Swapping side chains on a nanobody against a Shimia protein

The target is a putative quinol monooxygenase from Shimia, possibly one domain of it: MRETVVVSFSTDERDADHVASALKTLAARARNMPGCVSYAATTVEDDPSEFHIRQKWDNATSWTEYLNSEAHFDFQIAVFGMLSDLTISKQAPLRSSRTLCLALAS

The starting nanobody, numbered sequentially along its chain: QVQLQESGGGLVQAGDSLRLSCAASGRTFSIVVMGWFRQAPGKEREFVAGILWSSGRTHYADFVKGRFTISRDNVKNTVYLQMNSLKPEDTAVYYCAAEVEVDGGGSSTLVLYWGQGTQVTVSS

Predicted structure:
């Protein structure tokens, strides 16, 4: 029931420092929120304008509460209009072979 | 495919008021943030005001504090900018912007859309 979420986006080079600063603040606040297992923000190697955020939350409810938090709202406003190609992907663990075989046999 | 349609720009005198509107339309989208930017001749585009769609929480650039008010109509997917006590320095093209969520099956994408802009000219 844990949620693993990856957010990816890019910025214009002139906005990269501002976005990185806002994201550092968001990450610090998120790590202190109920249900946050981990929160890691990085840039792509040798490209400081392309960002990836790996998040783990105890459950979907905790992630939803984060999305509605003041920390998340402050970030959204601070970087409004600066992000492009933003995707939000929920990740699932690889399913076991036994579980997959049972699903196919049904 | 979301379209943003701005209206309400024009030529006014210093001290006058104007109200800008921007309506979002299209298939299957959820607004996350909408707001306004402006670009004066020879300057870079700058943030004016934004509103978070779910909460209604607003934010303003320091230069417009107290003179401009952003609001929304959830039913019409429309954002408004009430601009009071206009100054010649407010002369610019005003752009509506919207960040919308578009669901893609196992993931979602946040797409930034821009309007075509509406000219606001404030004469002394």

Every structure and ranking here comes from prediction, and no affinity has been measured.

Design 1. We begin with E99W+S108K, both in CDR3. Glu99 touches the target's Phe80 and hydrogen-bonds to the backbone of its Gly81, while Ser108 pairs, backbone to backbone, with target Ile88. The design ranks far lower than the start. Lys108 keeps the pairing, and Trp99 reaches target Gln76, Val79, Phe80 and Leu83 but loses the hydrogen bond. The binder's Leu52 also leaves target Gln76, so the bulky ring may be displacing its neighbors.

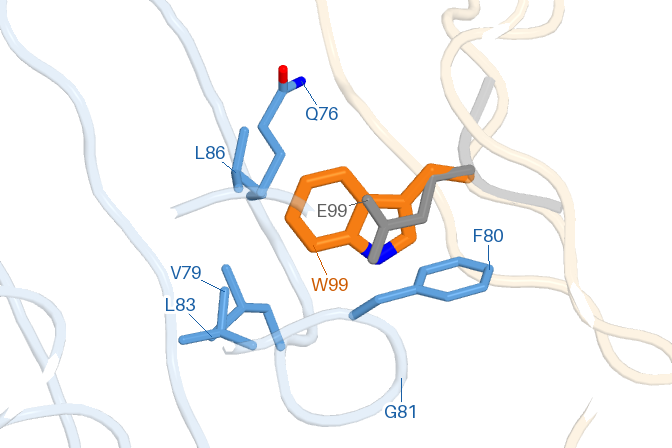
E99W near target Gln76, Val79, Phe80, Gly81 and Leu83, with the old side chain gray, the new one orange and the target's residues blue. These views use one predicted model apiece and draw its polar contacts as dashes; only those that persist from model to model count as bonds in the text.

Design 2. Back on the starting sequence, we try A97V+L110G in CDR3. Ala97 rests against target Phe80, and Leu110 meets target Leu86 through both packing and a backbone hydrogen bond. This pair underperforms badly in silico. Gly110 keeps only the backbone bond. Val97 still touches Phe80, but the binder's Glu99 loses its contacts. Crowding at 97 or a looser loop at 110 could be responsible.

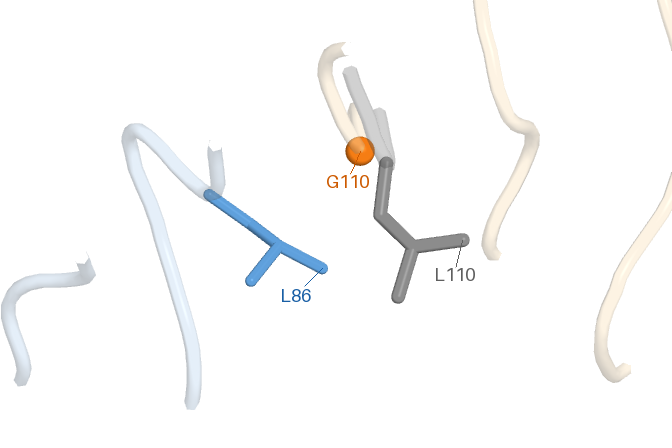
L110G beside target Leu86.

Design 3. Next is G35R+S107Q+L110P. Gly35 in CDR1 grazes target Phe80, Ser107 lies against target Ser89, and Leu110 pairs with target Leu86. The calculation strongly disfavors the combination and finds no reliable binding arrangement. Proline has no backbone NH to donate, and arginine may not fit where glycine sat.

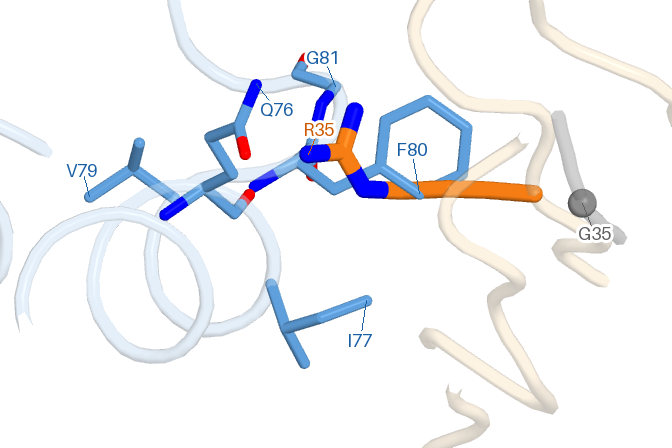
G35R, overlaid on the earlier pose, near target Gln76, Ile77 and Phe80.

Design 4. Consider R57I+S107A. Arg57 in CDR2 forms salt bridges with target Glu70 and Asp74 and leans on Phe73, while Ser107 touches target Ser89. The design comes out behind in the prediction. Both new residues keep the packing, but the salt bridges go, as does one between the binder's Glu44 and target Arg14. Lost charge pairing is the likely cost.

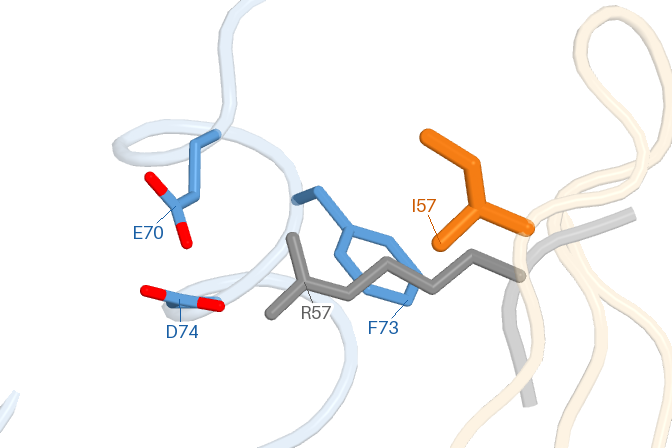
R57I with target Glu70, Phe73 and Asp74.

Design 5. E99T+S107E+L112N alters three CDR3 residues: Glu99 at target Phe80 and Gly81, Ser107 at target Ser89, and Leu112 against target Gly81. The set is predicted to be strongly deleterious. Thr99 only brushes Phe80, Glu107 hardly reaches target Thr87, and Asn112 trades its packing for a hydrogen bond to the backbone of target Leu83. That bond probably cannot repay so much lost contact.

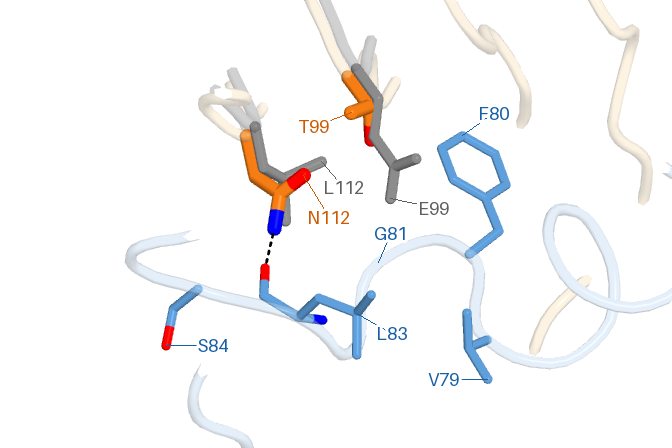
L112N and E99T near target Phe80, Gly81 and Leu83.

Design 6. Now we try M34K+G35I+E99V. Met34 and Gly35 in CDR1 just skim target Phe80, which Glu99 contacts fully. This one ranks far lower, and its placement on the target is uncertain. Position 34 normally faces the nanobody's core, so a lysine there might disturb the fold itself.

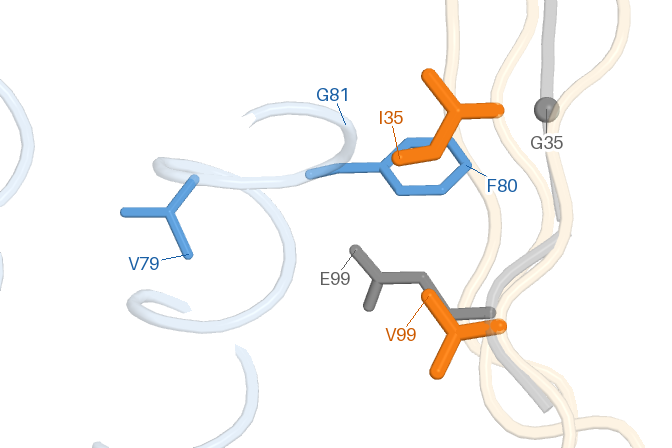
E99V and G35I, overlaid on the earlier pose, with target Val79, Phe80 and Gly81.

Design 7. In G50A+R57E+L110D, we replace a CDR2 glycine lightly touching target Ile77 and Phe80, the arginine paired with target Glu70 and Asp74, and the leucine on target Leu86. The result falls far behind in the prediction, with no trustworthy complex. Glu57 would plausibly repel the acidic patch, and Asp110 would put charge beside a greasy side chain.

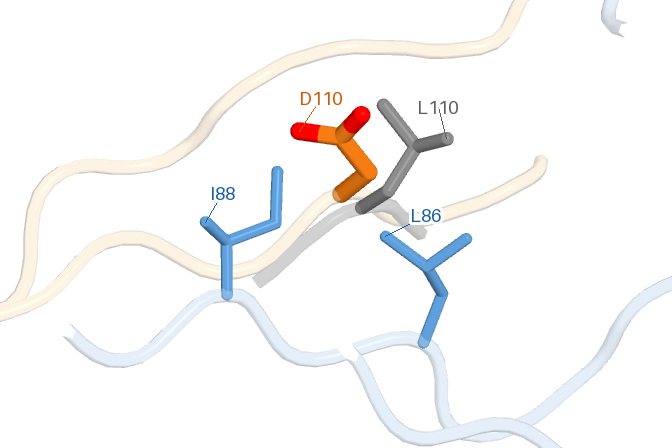
L110D near target Leu86 and Ile88.

Design 8. Take G50E+L112W. Gly50 sits at the edge of target Ile77 and Phe80, and Leu112 covers target Gly81. The pair is heavily disfavored by the calculation, which cannot place the binder with confidence. Both swaps add bulk around Phe80, where room may be scarce.

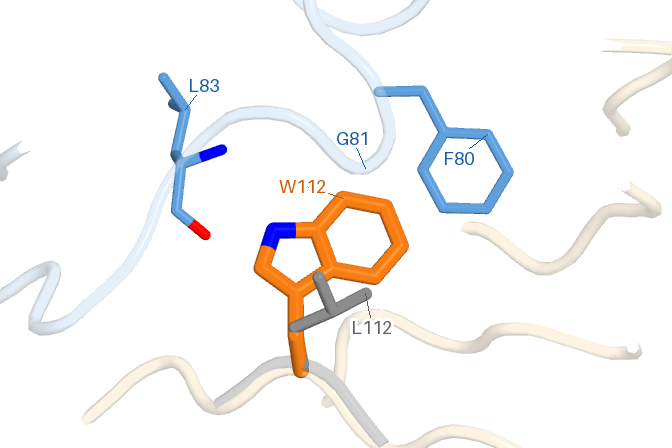
L112W, overlaid on the earlier pose, beside target Phe80, Gly81 and Leu83.

Design 9. We turn to V33L+L110Q. Val33 in CDR1 touches target Phe80, and Leu110 lies along target Leu86. The design outperforms the start in silico and becomes the best design so far. Leu33 now also reaches target Gln76, while Gln110 keeps the old contacts and adds target Ile88. The binder's Phe47 gains target Ile77 and its His59 gains Phe73, although its Leu52 leaves Gln76 and its Glu99 loses the hydrogen bond. Slightly longer side chains seem to improve the overall fit.

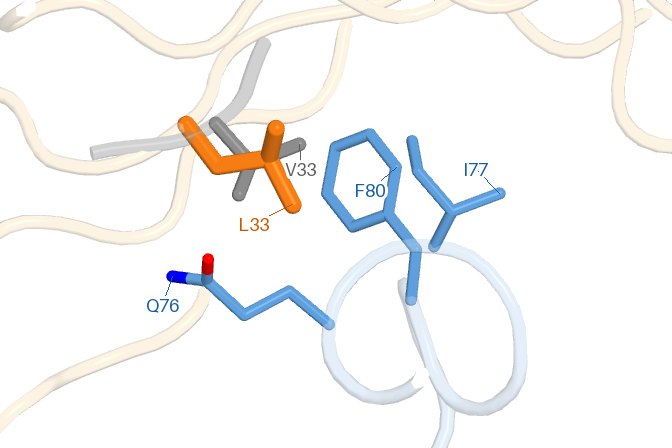
V33L with target Gln76, Ile77 and Phe80.

Design 10. On that background comes L52D+T109R. Leu52 in CDR2 rests on target Phe73, and Thr109 in CDR3 scarcely meets target Leu86 and Thr87. The pair ranks higher, and we carry both swaps forward. Asp52 still touches Phe73, and Arg109 lies against Thr87. The binder's Ser54 and Arg57 now hydrogen-bond to target Asn68, the latter to its backbone. CDR2 may be settling better against the helix, though neither swap is tested alone.

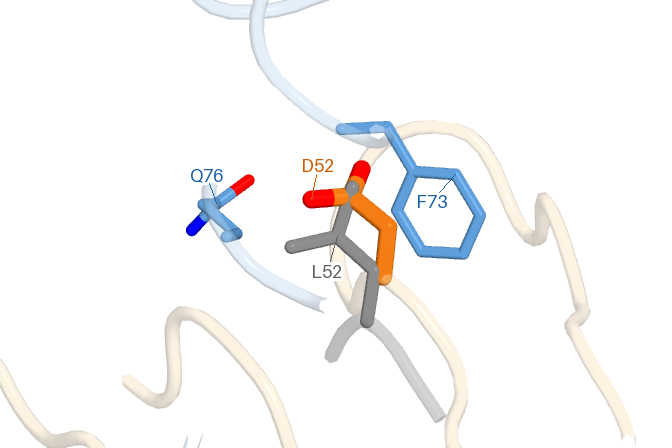
L52D beside target Phe73 and Gln76.

Design 11. G105Y+S108W changes Gly105, which has no steady partner, and Ser108, whose backbone pairs with target Ile88. The pair is predicted to be neutral, so we keep design 10. Tyr105 finds no lasting contact. Trp108 retains the pairing and spreads over target Trp63, Ile88 and Lys90, but the binder's Gln110 loses Ile88. Gain and loss may cancel.

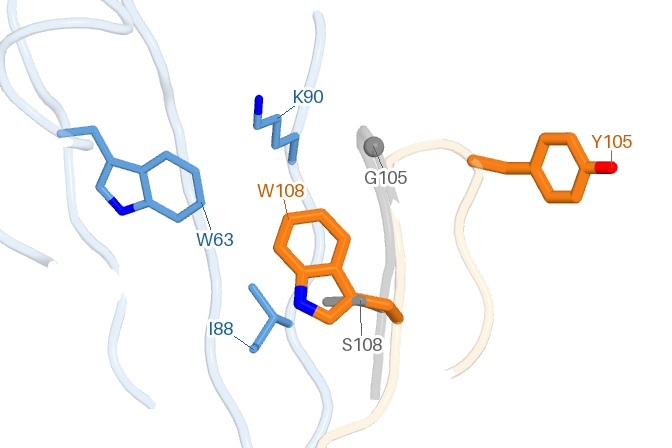
S108W and G105Y with target Trp63, Ile88 and Lys90.

Design 12. Here we make T58I+E99T+S107I. Thr58 in CDR2 grazes target Phe73, Glu99 touches target Phe80, and Ser107 now only skims target Ile88 and Ser89. The trio comes out ahead in the prediction and is our new best design so far. Ile58 and Thr99 make only faint contact, whereas Ile107 settles against target Thr87. That packing may be the gain, since branched side chains suit extended strands. E99T also appears in design 5, so it is tolerated in at least some settings.

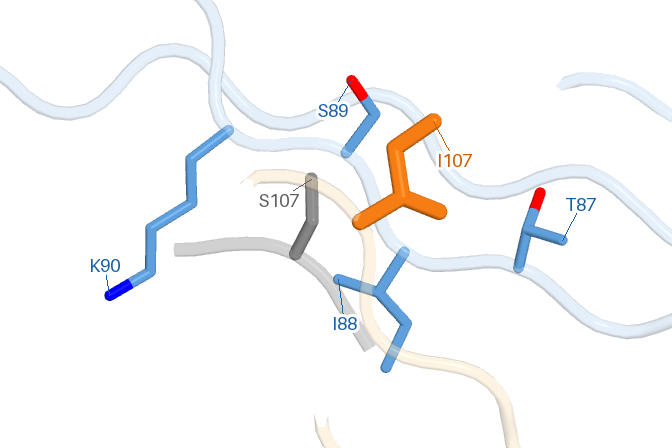
S107I beside target Thr87, Ile88, Ser89 and Lys90.

Design 13. Next comes R57N+G106F+S108Y. Arg57 bonds to the backbone of target Asn68 and lies across Ser69, Glu70 and Phe73. Gly106 brushes target Ile88 through Lys90, and Ser108 pairs with Ile88. The design underperforms the best design so far by a wide margin. Phe106 adds a backbone bond to Lys90, and Tyr108 adds packing against Ile88 and Lys90, but Asn57 keeps only Phe73. Losing arginine's reach probably outweighs those additions.

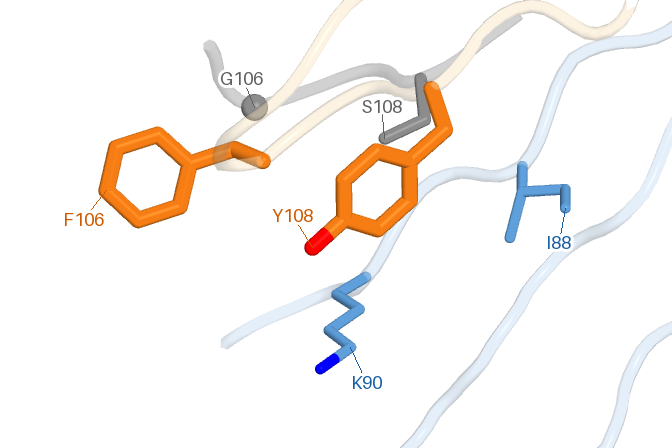
S108Y and G106F with target Ile88 and Lys90.

Design 14. With G35D+S54Y, we change the glycine near target Phe80 and the CDR2 serine bonded to target Asn68. The calculation strongly disfavors this pair and yields no dependable pose. Aspartate may bury a charge in a tight spot, and tyrosine is probably too long to reproduce serine's bond.

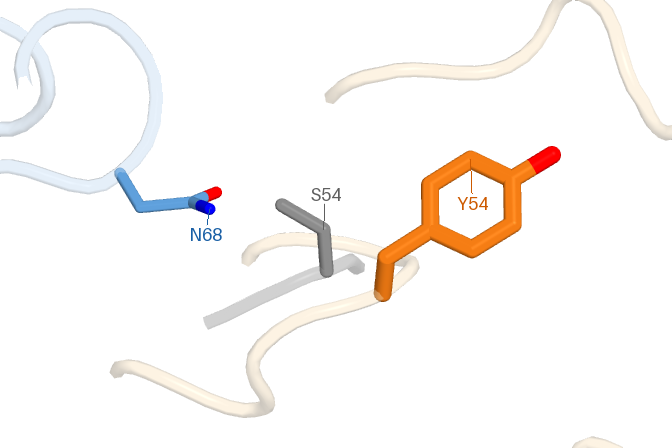
S54Y, overlaid on the earlier pose, next to target Asn68.

Design 15. G50H+R57L+I58T lies wholly in CDR2. Gly50 lightly touches target Phe73 and Ile77, Arg57 spans target Asn68 to Phe73, and Ile58 grazes Phe73. It ranks far lower, with no convincing docked structure. Histidine may crowd the helix, and leucine's side chain cannot supply a hydrogen bond.

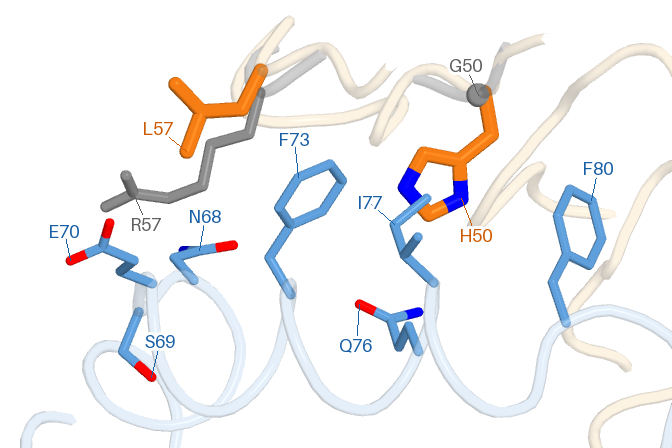
R57L and G50H, overlaid on the earlier pose, near target Asn68, Glu70, Phe73 and Ile77.

Design 16. We try G50S+S108V, at the glycine near target Phe73 and Ile77 and the serine paired with target Ile88. These swaps are predicted to be strongly deleterious. Ser50 touches target Phe80, and Val108 adds packing to its backbone bond. However, the binder's Leu33, Phe47 and Ser54 lose target Gln76, Ile77 and Asn68, respectively. Even a small side chain at 50 may wedge the surfaces apart.

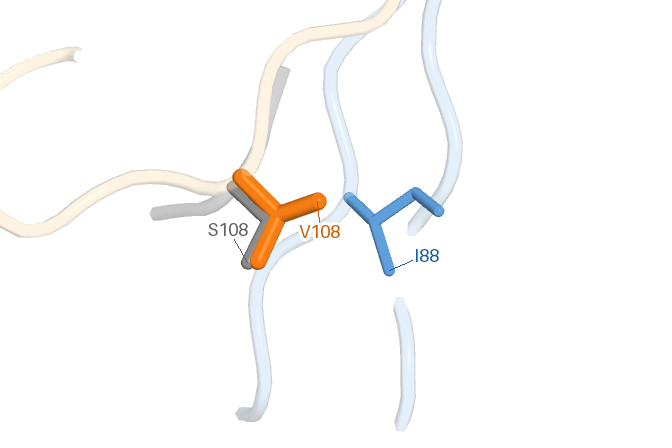
S108V beside target Ile88.

Design 17. I58T+R109G+Q110L replaces Ile58, grazing target Phe73, Arg109, now only skimming target Leu86 and Thr87, and Gln110, on target Leu86 and Ile88. The design comes out far behind in the prediction. Leu110 loses Ile88, while the other contacts stay much the same. That hardly explains so large a drop, though Gly109 might make the paired segment too flexible.

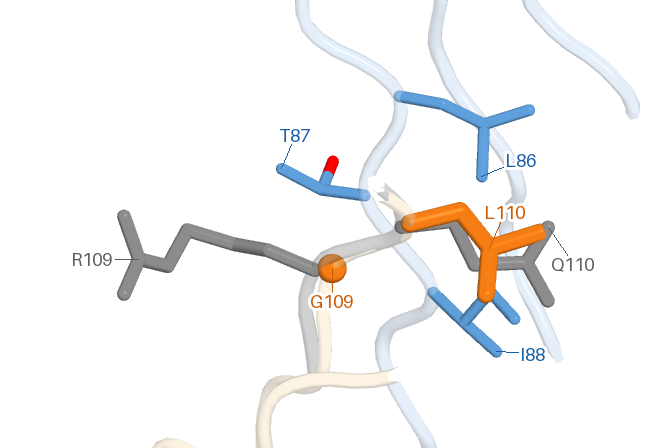
Q110L and R109G with target Leu86, Thr87 and Ile88.

The overall best is design 12, carrying V33L+L52D+T58I+E99T+S107I+T109R+L110Q. It ranks far higher than the start, and its predicted interface is confident.

Its sequence: QVQLQESGGGLVQAGDSLRLSCAASGRTFSIVLMGWFRQAPGKEREFVAGIDWSSGRIHYADFVKGRFTISRDNVKNTVYLQMNSLKPEDTAVYYCAATVEVDGGGISRQVLYWGQGTQVTVSS

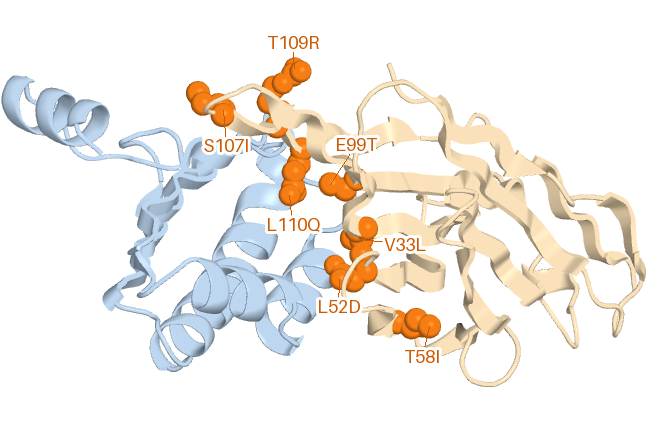
The whole final complex, with the target pale blue, the binder pale orange and side chains that differ from the start as orange spheres.

So what does this target want? The predictions favor nonpolar side chains around its Phe80, supplied by the binder's Leu33, Phe37, Phe47, Ala97 and Leu112. Along the target's helix, they favor Asp52 and His59 against Phe73, a small hydrogen-bonding residue at binder position 54 for Asn68, and a long arginine at 57. At the target's Leu86 to Ile88, they favor backbone pairing through binder positions 108 and 110, with branched Ile107 and long, uncharged Gln110 packing alongside.

Since the swaps always come in groups, individual credit and blame remain inferences. Still, every design that replaces the binder's Gly35, Gly50, Arg57 or Leu112 ranks lower, as does each with glycine, proline or aspartate at 110. Larger side chains at 108 add contacts in some designs without any predicted gain. The calculations favor leaving room at the two glycines and adding contact only where the surrounding fit survives.